# Mutations in an antibody Fv against a MaoC-like domain-containing protein

A tyrosine projected from a β-strand at the site studied here, on a MaoC-like domain-containing protein from the Parcubacteria group. Around it lay a pair of glutamates, a small hydrophobic patch and a lysine-rich turn. All structures and binding effects were computed rather than measured.

Target sequence: MNAKELSFDEIKVGDNASFYRVFMEDEVMKFAELSGDMNPLHTDISYAEGTQFKQRLVHGMLLGSLCSRFVGMCIPGKRCLYLSQNLSFKNPVFIGDEIEVVGTVIFKSEATKILTINIVMKKGKDVVVLGEAKVQVI

Starting Fv: VH: QVQLVQSGAEVKKPGASVKVSCKAFGYFPTDSLLHWVRQAPGQGLEWVGWIEPEFGKTNYAQKFQGRVTMTRDTSISTAYMELSRLRSDDTAVYYCARLRRSENDQAIWGQGTMVTVSS VL: DIQMTQSPSSVSASVGDRVTIACRASESINNYLNWYQQRPGKAPQLLIYAADDLESGVPSRFSGSGSGTDFTLTINSLQPEDFATYYCQQWYSAPYTFGGGTKLEIK

Residues are numbered sequentially along each chain, not by an antibody scheme. Binder residues carry the label VH or VL, and unlabelled residues belong to the target. Each step was made from, and compared with, the best design so far, called the template.

## Step 1: VH L33F

Adding VH L33F was predicted to make binding far weaker. The CDR-H1 leucine had rested against target V22 and E98, whereas the phenylalanine variant could not be placed reliably. Both side chains are hydrophobic, so the size and rigidity of the ring were the likelier problem.

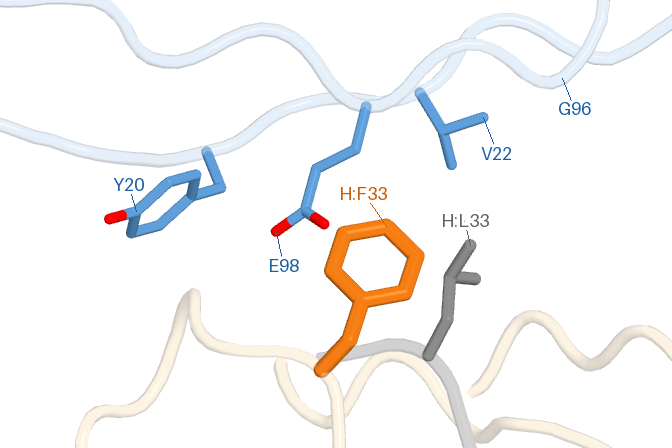
VH L33F near target Y20, V22, G96 and E98, with the old side chain gray, the new one orange and target residues blue. Only one of the repeated predictions is pictured each time, with dashes for its possible hydrogen bonds; only those that persist from model to model count as bonds in the text.

## Step 2: VL Y32V

The VL Y32V form was expected to grip the target far less tightly. This CDR-L1 tyrosine had lain against target K123 and D126, hydrogen bonding to D126 and to the K123 backbone. Valine has neither the reach nor the hydroxyl for that role, and no dependable complex emerged.

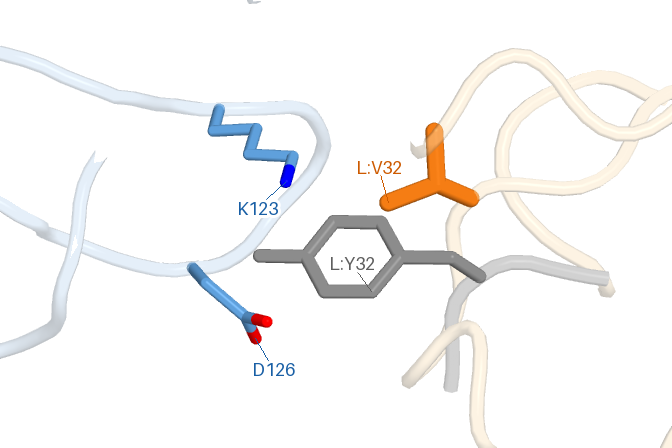
VL Y32V beside target K123 and D126.

## Step 3: VH S32T and VL Y32W

The variant carrying VH S32T and VL Y32W was modelled as associating much less readily, and its orientation was uncertain. The serine had only grazed target E98. Tryptophan preserved aromatic character at VL 32 but added bulk and removed the hydroxyl, a plausible cause that could not be separated from the VH mutation.

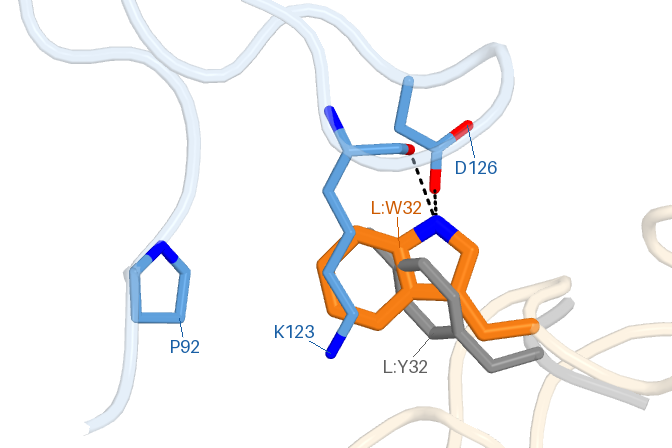
VL Y32W with target P92, K123 and D126.

## Step 4: VH E103W and VL Y32T

Introducing VH E103W with VL Y32T greatly weakened predicted binding and left no trustworthy structure. The CDR-H3 glutamate had formed a salt bridge with target K122 and leaned on K125. Tryptophan could not supply that charge, and threonine was probably too short to replace the tyrosine, so either mutation may have contributed.

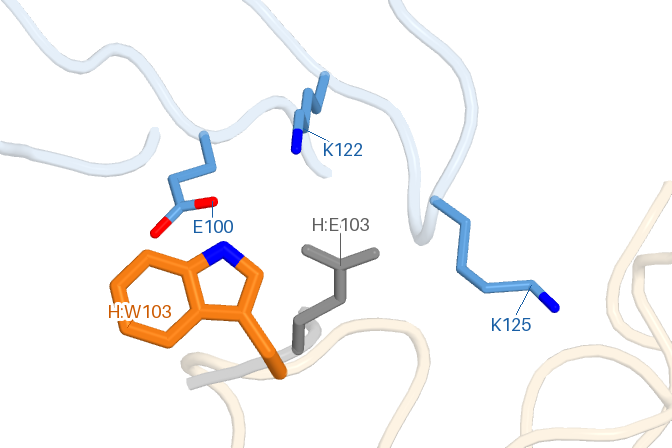
VH E103W near target E100, K122 and K125, with the variant overlaid on the template's pose.

## Step 5: VL Y96W

The VL Y96W form was predicted to hold the target about as tightly as the template. Tyrosine and tryptophan alike only brushed target G96, suggesting that this CDR-L3 position had room for a larger ring but little to gain from it. The mutation was not kept.

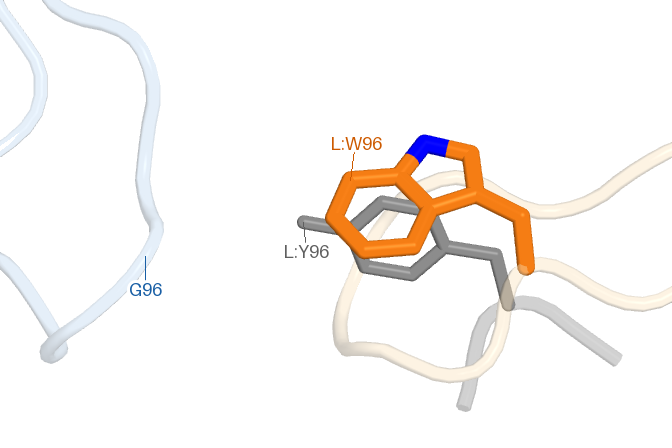
VL Y96W next to target G96.

## Step 6: VH N104Y

The VH N104Y variant was computed to associate far less readily. The asparagine had made only glancing contact with target E100, and the variant could not be positioned with confidence, so the contacts did not explain the loss. A rigid ring may have fitted poorly in this part of CDR-H3.

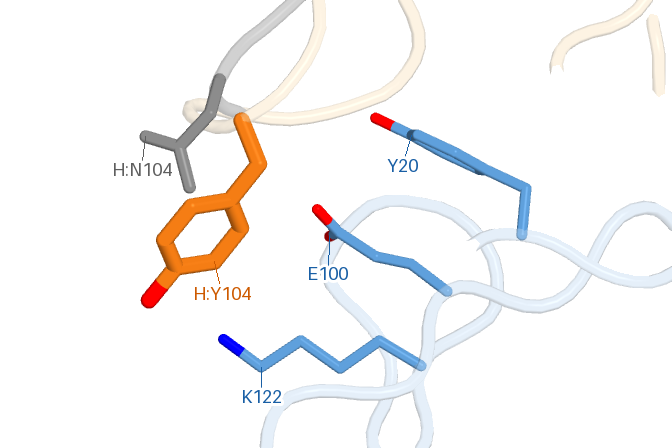
VH N104Y among target Y20, E100 and K122.

## Step 7: VH L33Y and VL D53W

Adding VH L33Y and VL D53W was expected to make binding much weaker, and no reliable arrangement was found. An aromatic ring again replaced the leucine beside target V22 and E98, while CDR-L2 lost an aspartate that had formed a salt bridge with K125. Crowding and lost charge pairing were both possible causes.

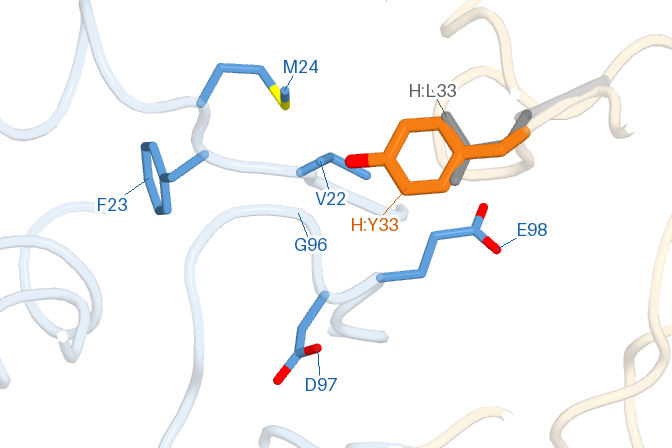
VH L33Y near target V22, M24, D97 and E98, with the variant superimposed on the template's pose.

## Step 8: VH R101H and VH N104R

The form with VH R101H and VH N104R was predicted to grip far more tightly, and it became the template. VH R104 lay along target E100 and V102, with its backbone hydrogen bonded to E100. Arginine plausibly suited this spot because its long aliphatic stem can cover a valine while its charge complements an acidic neighbourhood.

VH H101 only skimmed E98 and G124, giving up the former arginine's salt bridge to E98 and its contact with Y20. Elsewhere, VH F55 met M1, VH E103 met G124, and the VH D105 backbone bonded to Y20. The hydrogen bond from VH S102 to Y20 and the salt bridge from VH E103 to K122 disappeared. With so much of the loop's interface altered, neither mutation could be credited alone.

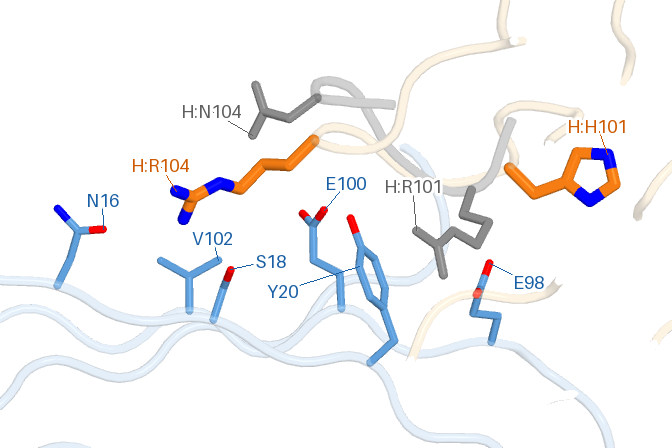
VH N104R and VH R101H with target N16, S18, Y20, E98, E100 and V102.

## Step 9: VH H101Y and VL Y92T

The variant combining VH H101Y and VL Y92T was modelled as associating much less readily. The new tyrosine made only marginal contact with target E98, G124 and K125, while VL 92 exchanged packing against F94 for a backbone hydrogen bond to K123. CDR-H3 gained hydrogen bonds to E100 and Y20, but VH S102 no longer rested on Y20, nor VH E103 on G124 and K125. The lost packing may have outweighed the polar gains.

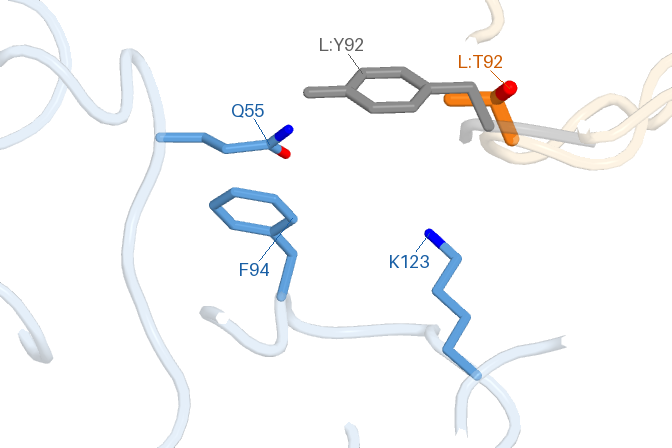
VL Y92T beside target Q55, F94 and K123.

## Step 10: VL Y32D and VL Y92Q

Introducing VL Y32D and VL Y92Q weakened predicted binding. The aspartate scarcely reached target K123 and lost the tyrosine's hydrogen bond to D126, whose negative charge it shared. The glutamine bonded to K123 through its backbone but gave up F94. New contacts from VH D105 to Y20 and from VL A50 to K125 apparently did not compensate, as other VH packing on Y20 and M1 was also lost.

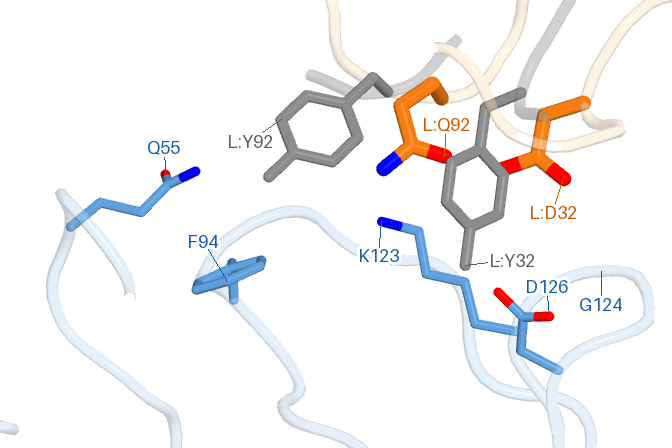
VL Y92Q and VL Y32D near target F94, K123, G124 and D126.

## Step 11: VH D105N and VL D53L

The form bearing VH D105N and VL D53L was expected to grip less tightly. Asparagine removed a negative charge near target E98 and settled against Y20, both seemingly favorable changes. Leucine, however, forfeited the salt bridge to K125, and VL Y49 also lost contact with that lysine. The cost at K125 may have masked a benefit at VH 105.

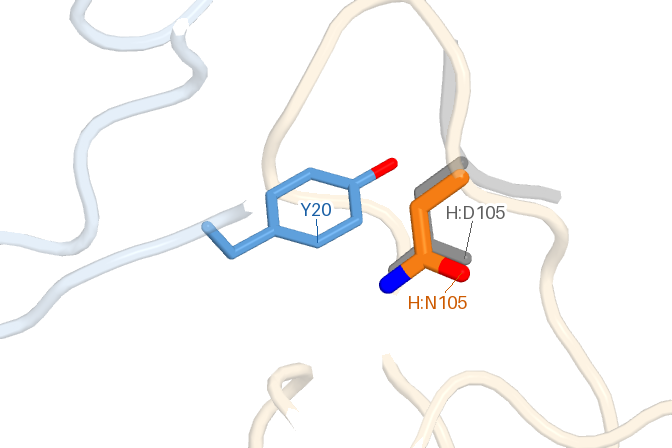
VH D105N next to target Y20.

## Step 12: VH L33H

The VH L33H variant was computed to associate less readily, and it adopted a different pose. Leucine had nestled against target V22 and E98, with a backbone hydrogen bond to E98. Histidine instead contacted M24 and hydrogen bonded to E27, suggesting that a polar ring was poorly accommodated in the leucine's original place.

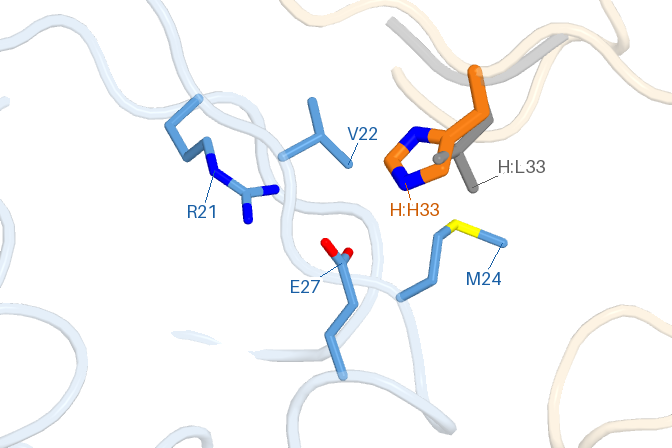
VH L33H with target R21, V22, M24 and E27, with the template overlaid on the variant's pose.

## Step 13: VH S102G and VH D105Q

Adding VH S102G and VH D105Q was predicted to make binding tighter, and both were carried forward. Glutamine kept the backbone bond to target Y20, packed against that tyrosine, and replaced a like-charge approach to E98 with a hydrogen bond.

Glycine surrendered most of the serine's contact with Y20 and E100, but its flexibility may have helped the loop settle. The VH E103 backbone now bonded to E100, and VH R104 bonded to N16 and, through its backbone, to Y20. These gains came at the expense of packing by VH S32 on Y20 and VL Y49 on K125, and of the VH L33 backbone bond to E98. The share of each mutation remained unresolved.

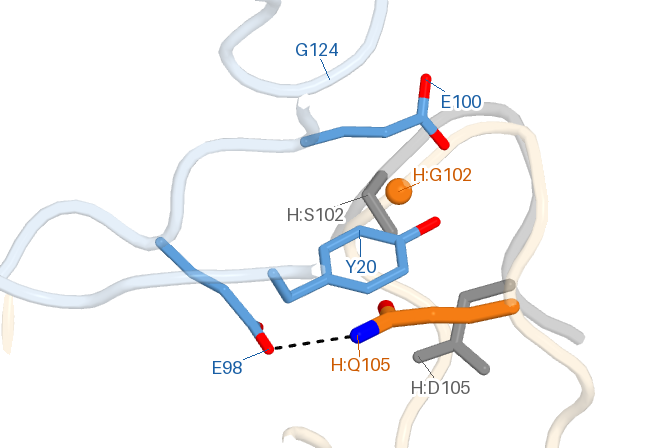
VH D105Q and VH S102G among target Y20, E98, E100 and G124.

## Step 14: VH R104K and VH Q105S

The form with VH R104K and VH Q105S was modelled as holding the target less tightly. Lysine retained the charge and the contacts with target E100 and V102, but lost the hydrogen bonds to N16 and Y20. Serine stayed against Y20 but no longer bonded to E98. Although VH L33 regained its backbone bond to E98, the longer hydrogen-bonding side chains appeared preferable as a pair.

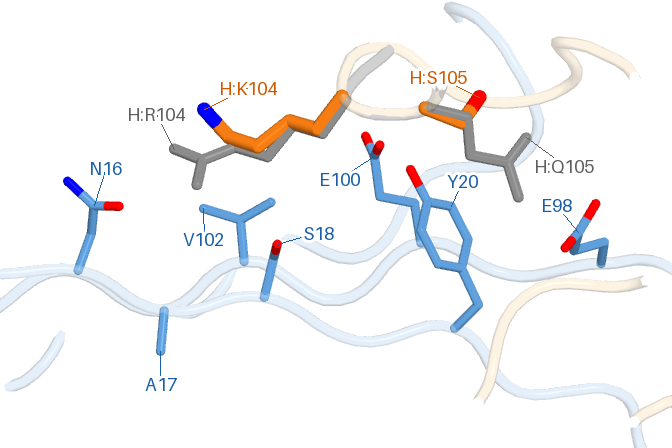
VH R104K and VH Q105S with target N16, Y20, E98, E100 and V102.

## Step 15: VH E103N and VH R104Q

The variant carrying VH E103N and VH R104Q was expected to associate less readily. Asparagine added hydrogen bonds to target E100 and the G124 backbone but stopped packing against G124 and K125. Glutamine bonded to S18 instead of N16 and no longer covered E100 and V102. The VL A50 backbone gained a bond to K125, while that of VH Q105 lost its bond to Y20. New hydrogen bonds again seemed a poor exchange for close packing.

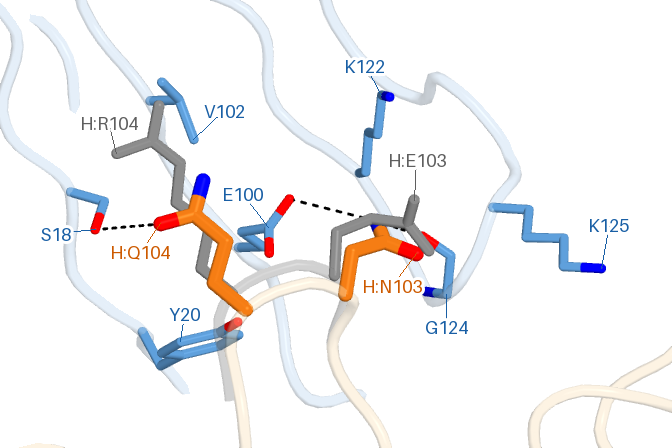
VH R104Q and VH E103N near target S18, E100, V102, G124 and K125.

## Step 16: VH L33H and VH E54W

Introducing VH L33H with VH E54W made predicted binding far weaker, with no credible placement of the Fv. The CDR-H2 glutamate had touched target M1 and formed a salt bridge with R69. Histidine at VH 33 had already been unfavorable in an earlier template, and removing this charge pair may have compounded the effect.

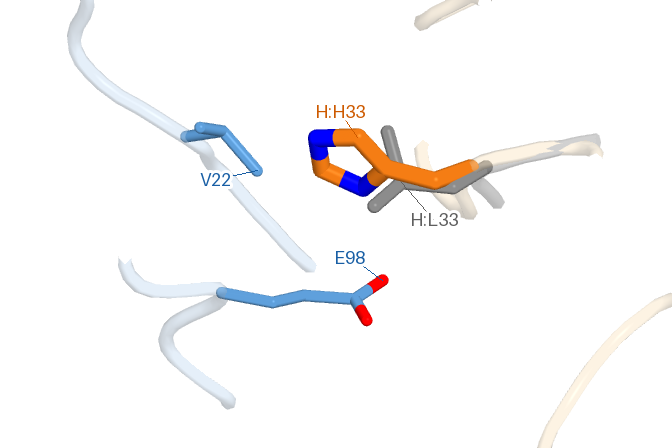
VH L33H beside target V22 and E98, with the variant placed on the template's pose.

## Step 17: VL Y92N

The VL Y92N form was predicted to grip more tightly and was retained. Asparagine made the same backbone hydrogen bond to target K123 as tyrosine had in this template, and VL Y32 lost its bond to the K123 backbone, so the contacts did not account for the gain. Threonine and glutamine had appeared here only alongside other mutations, so their outcomes had not established any need for a ring.

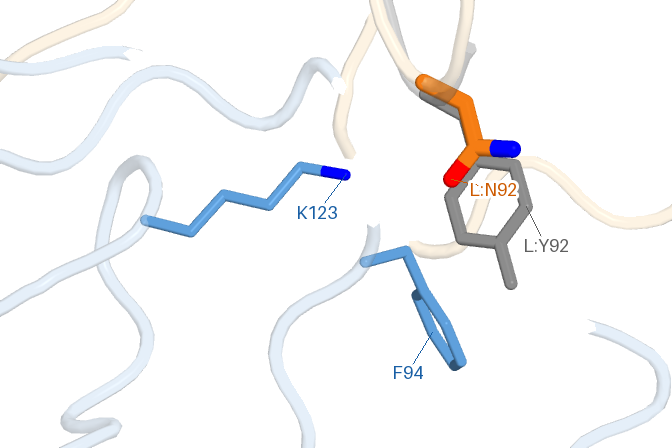
VL Y92N with target F94 and K123.

## The best design

The design from step 17 ranked highest, with predicted binding far better than that of the starting Fv. It carried VH R101H, VH S102G, VH N104R, VH D105Q and VL Y92N, and its interface was modelled with confidence.

Final Fv: VH: QVQLVQSGAEVKKPGASVKVSCKAFGYFPTDSLLHWVRQAPGQGLEWVGWIEPEFGKTNYAQKFQGRVTMTRDTSISTAYMELSRLRSDDTAVYYCARLRHGERQQAIWGQGTMVTVSS VL: DIQMTQSPSSVSASVGDRVTIACRASESINNYLNWYQQRPGKAPQLLIYAADDLESGVPSRFSGSGSGTDFTLTINSLQPEDFATYYCQQWNSAPYTFGGGTKLEIK

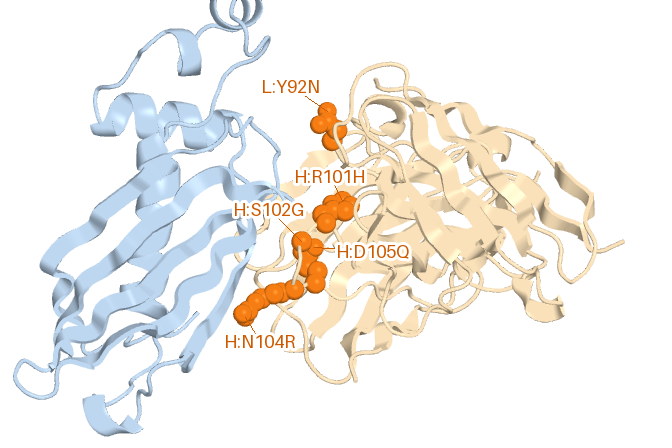
The final complex, with the target pale blue, the binder pale orange and side chains that differ from the start shown as orange spheres.

## What the predictions favored

Along the target's strands, the predictions favored long, hydrogen-bonding side chains in CDR-H3. Arginine at VH 104 covered S18, E100 and V102 and reached N16, while neutral glutamine at VH 105 lay against Y20 and bonded to E98. These were accompanied by histidine at VH 101, glycine at VH 102 and a glutamate at VH 103 that packed against G124 and K125. The favorable mutations in this loop came in pairs, so the evidence supported the combination more firmly than any individual residue.

At the lysine-rich turn, the preferred designs kept tyrosine at VL 32 for K123 and D126, and aspartates at VL 52 and VL 53 for K125. Asparagine was favored over tyrosine at VL 92. On the hydrophobic patch, they kept leucine at VH 33 against V22, with VH W50 covering V22 and M24 and VH E54 pairing with R69 nearby.

The predictions disfavored rings at VH 33, tyrosine at VH 104 and every tested replacement of VL Y32. Variants that removed the acids at VL 53, VH 54 or VH 103 also fared worse, although each carried a second mutation. Extra hydrogen bonds did not reliably make up for lost packing.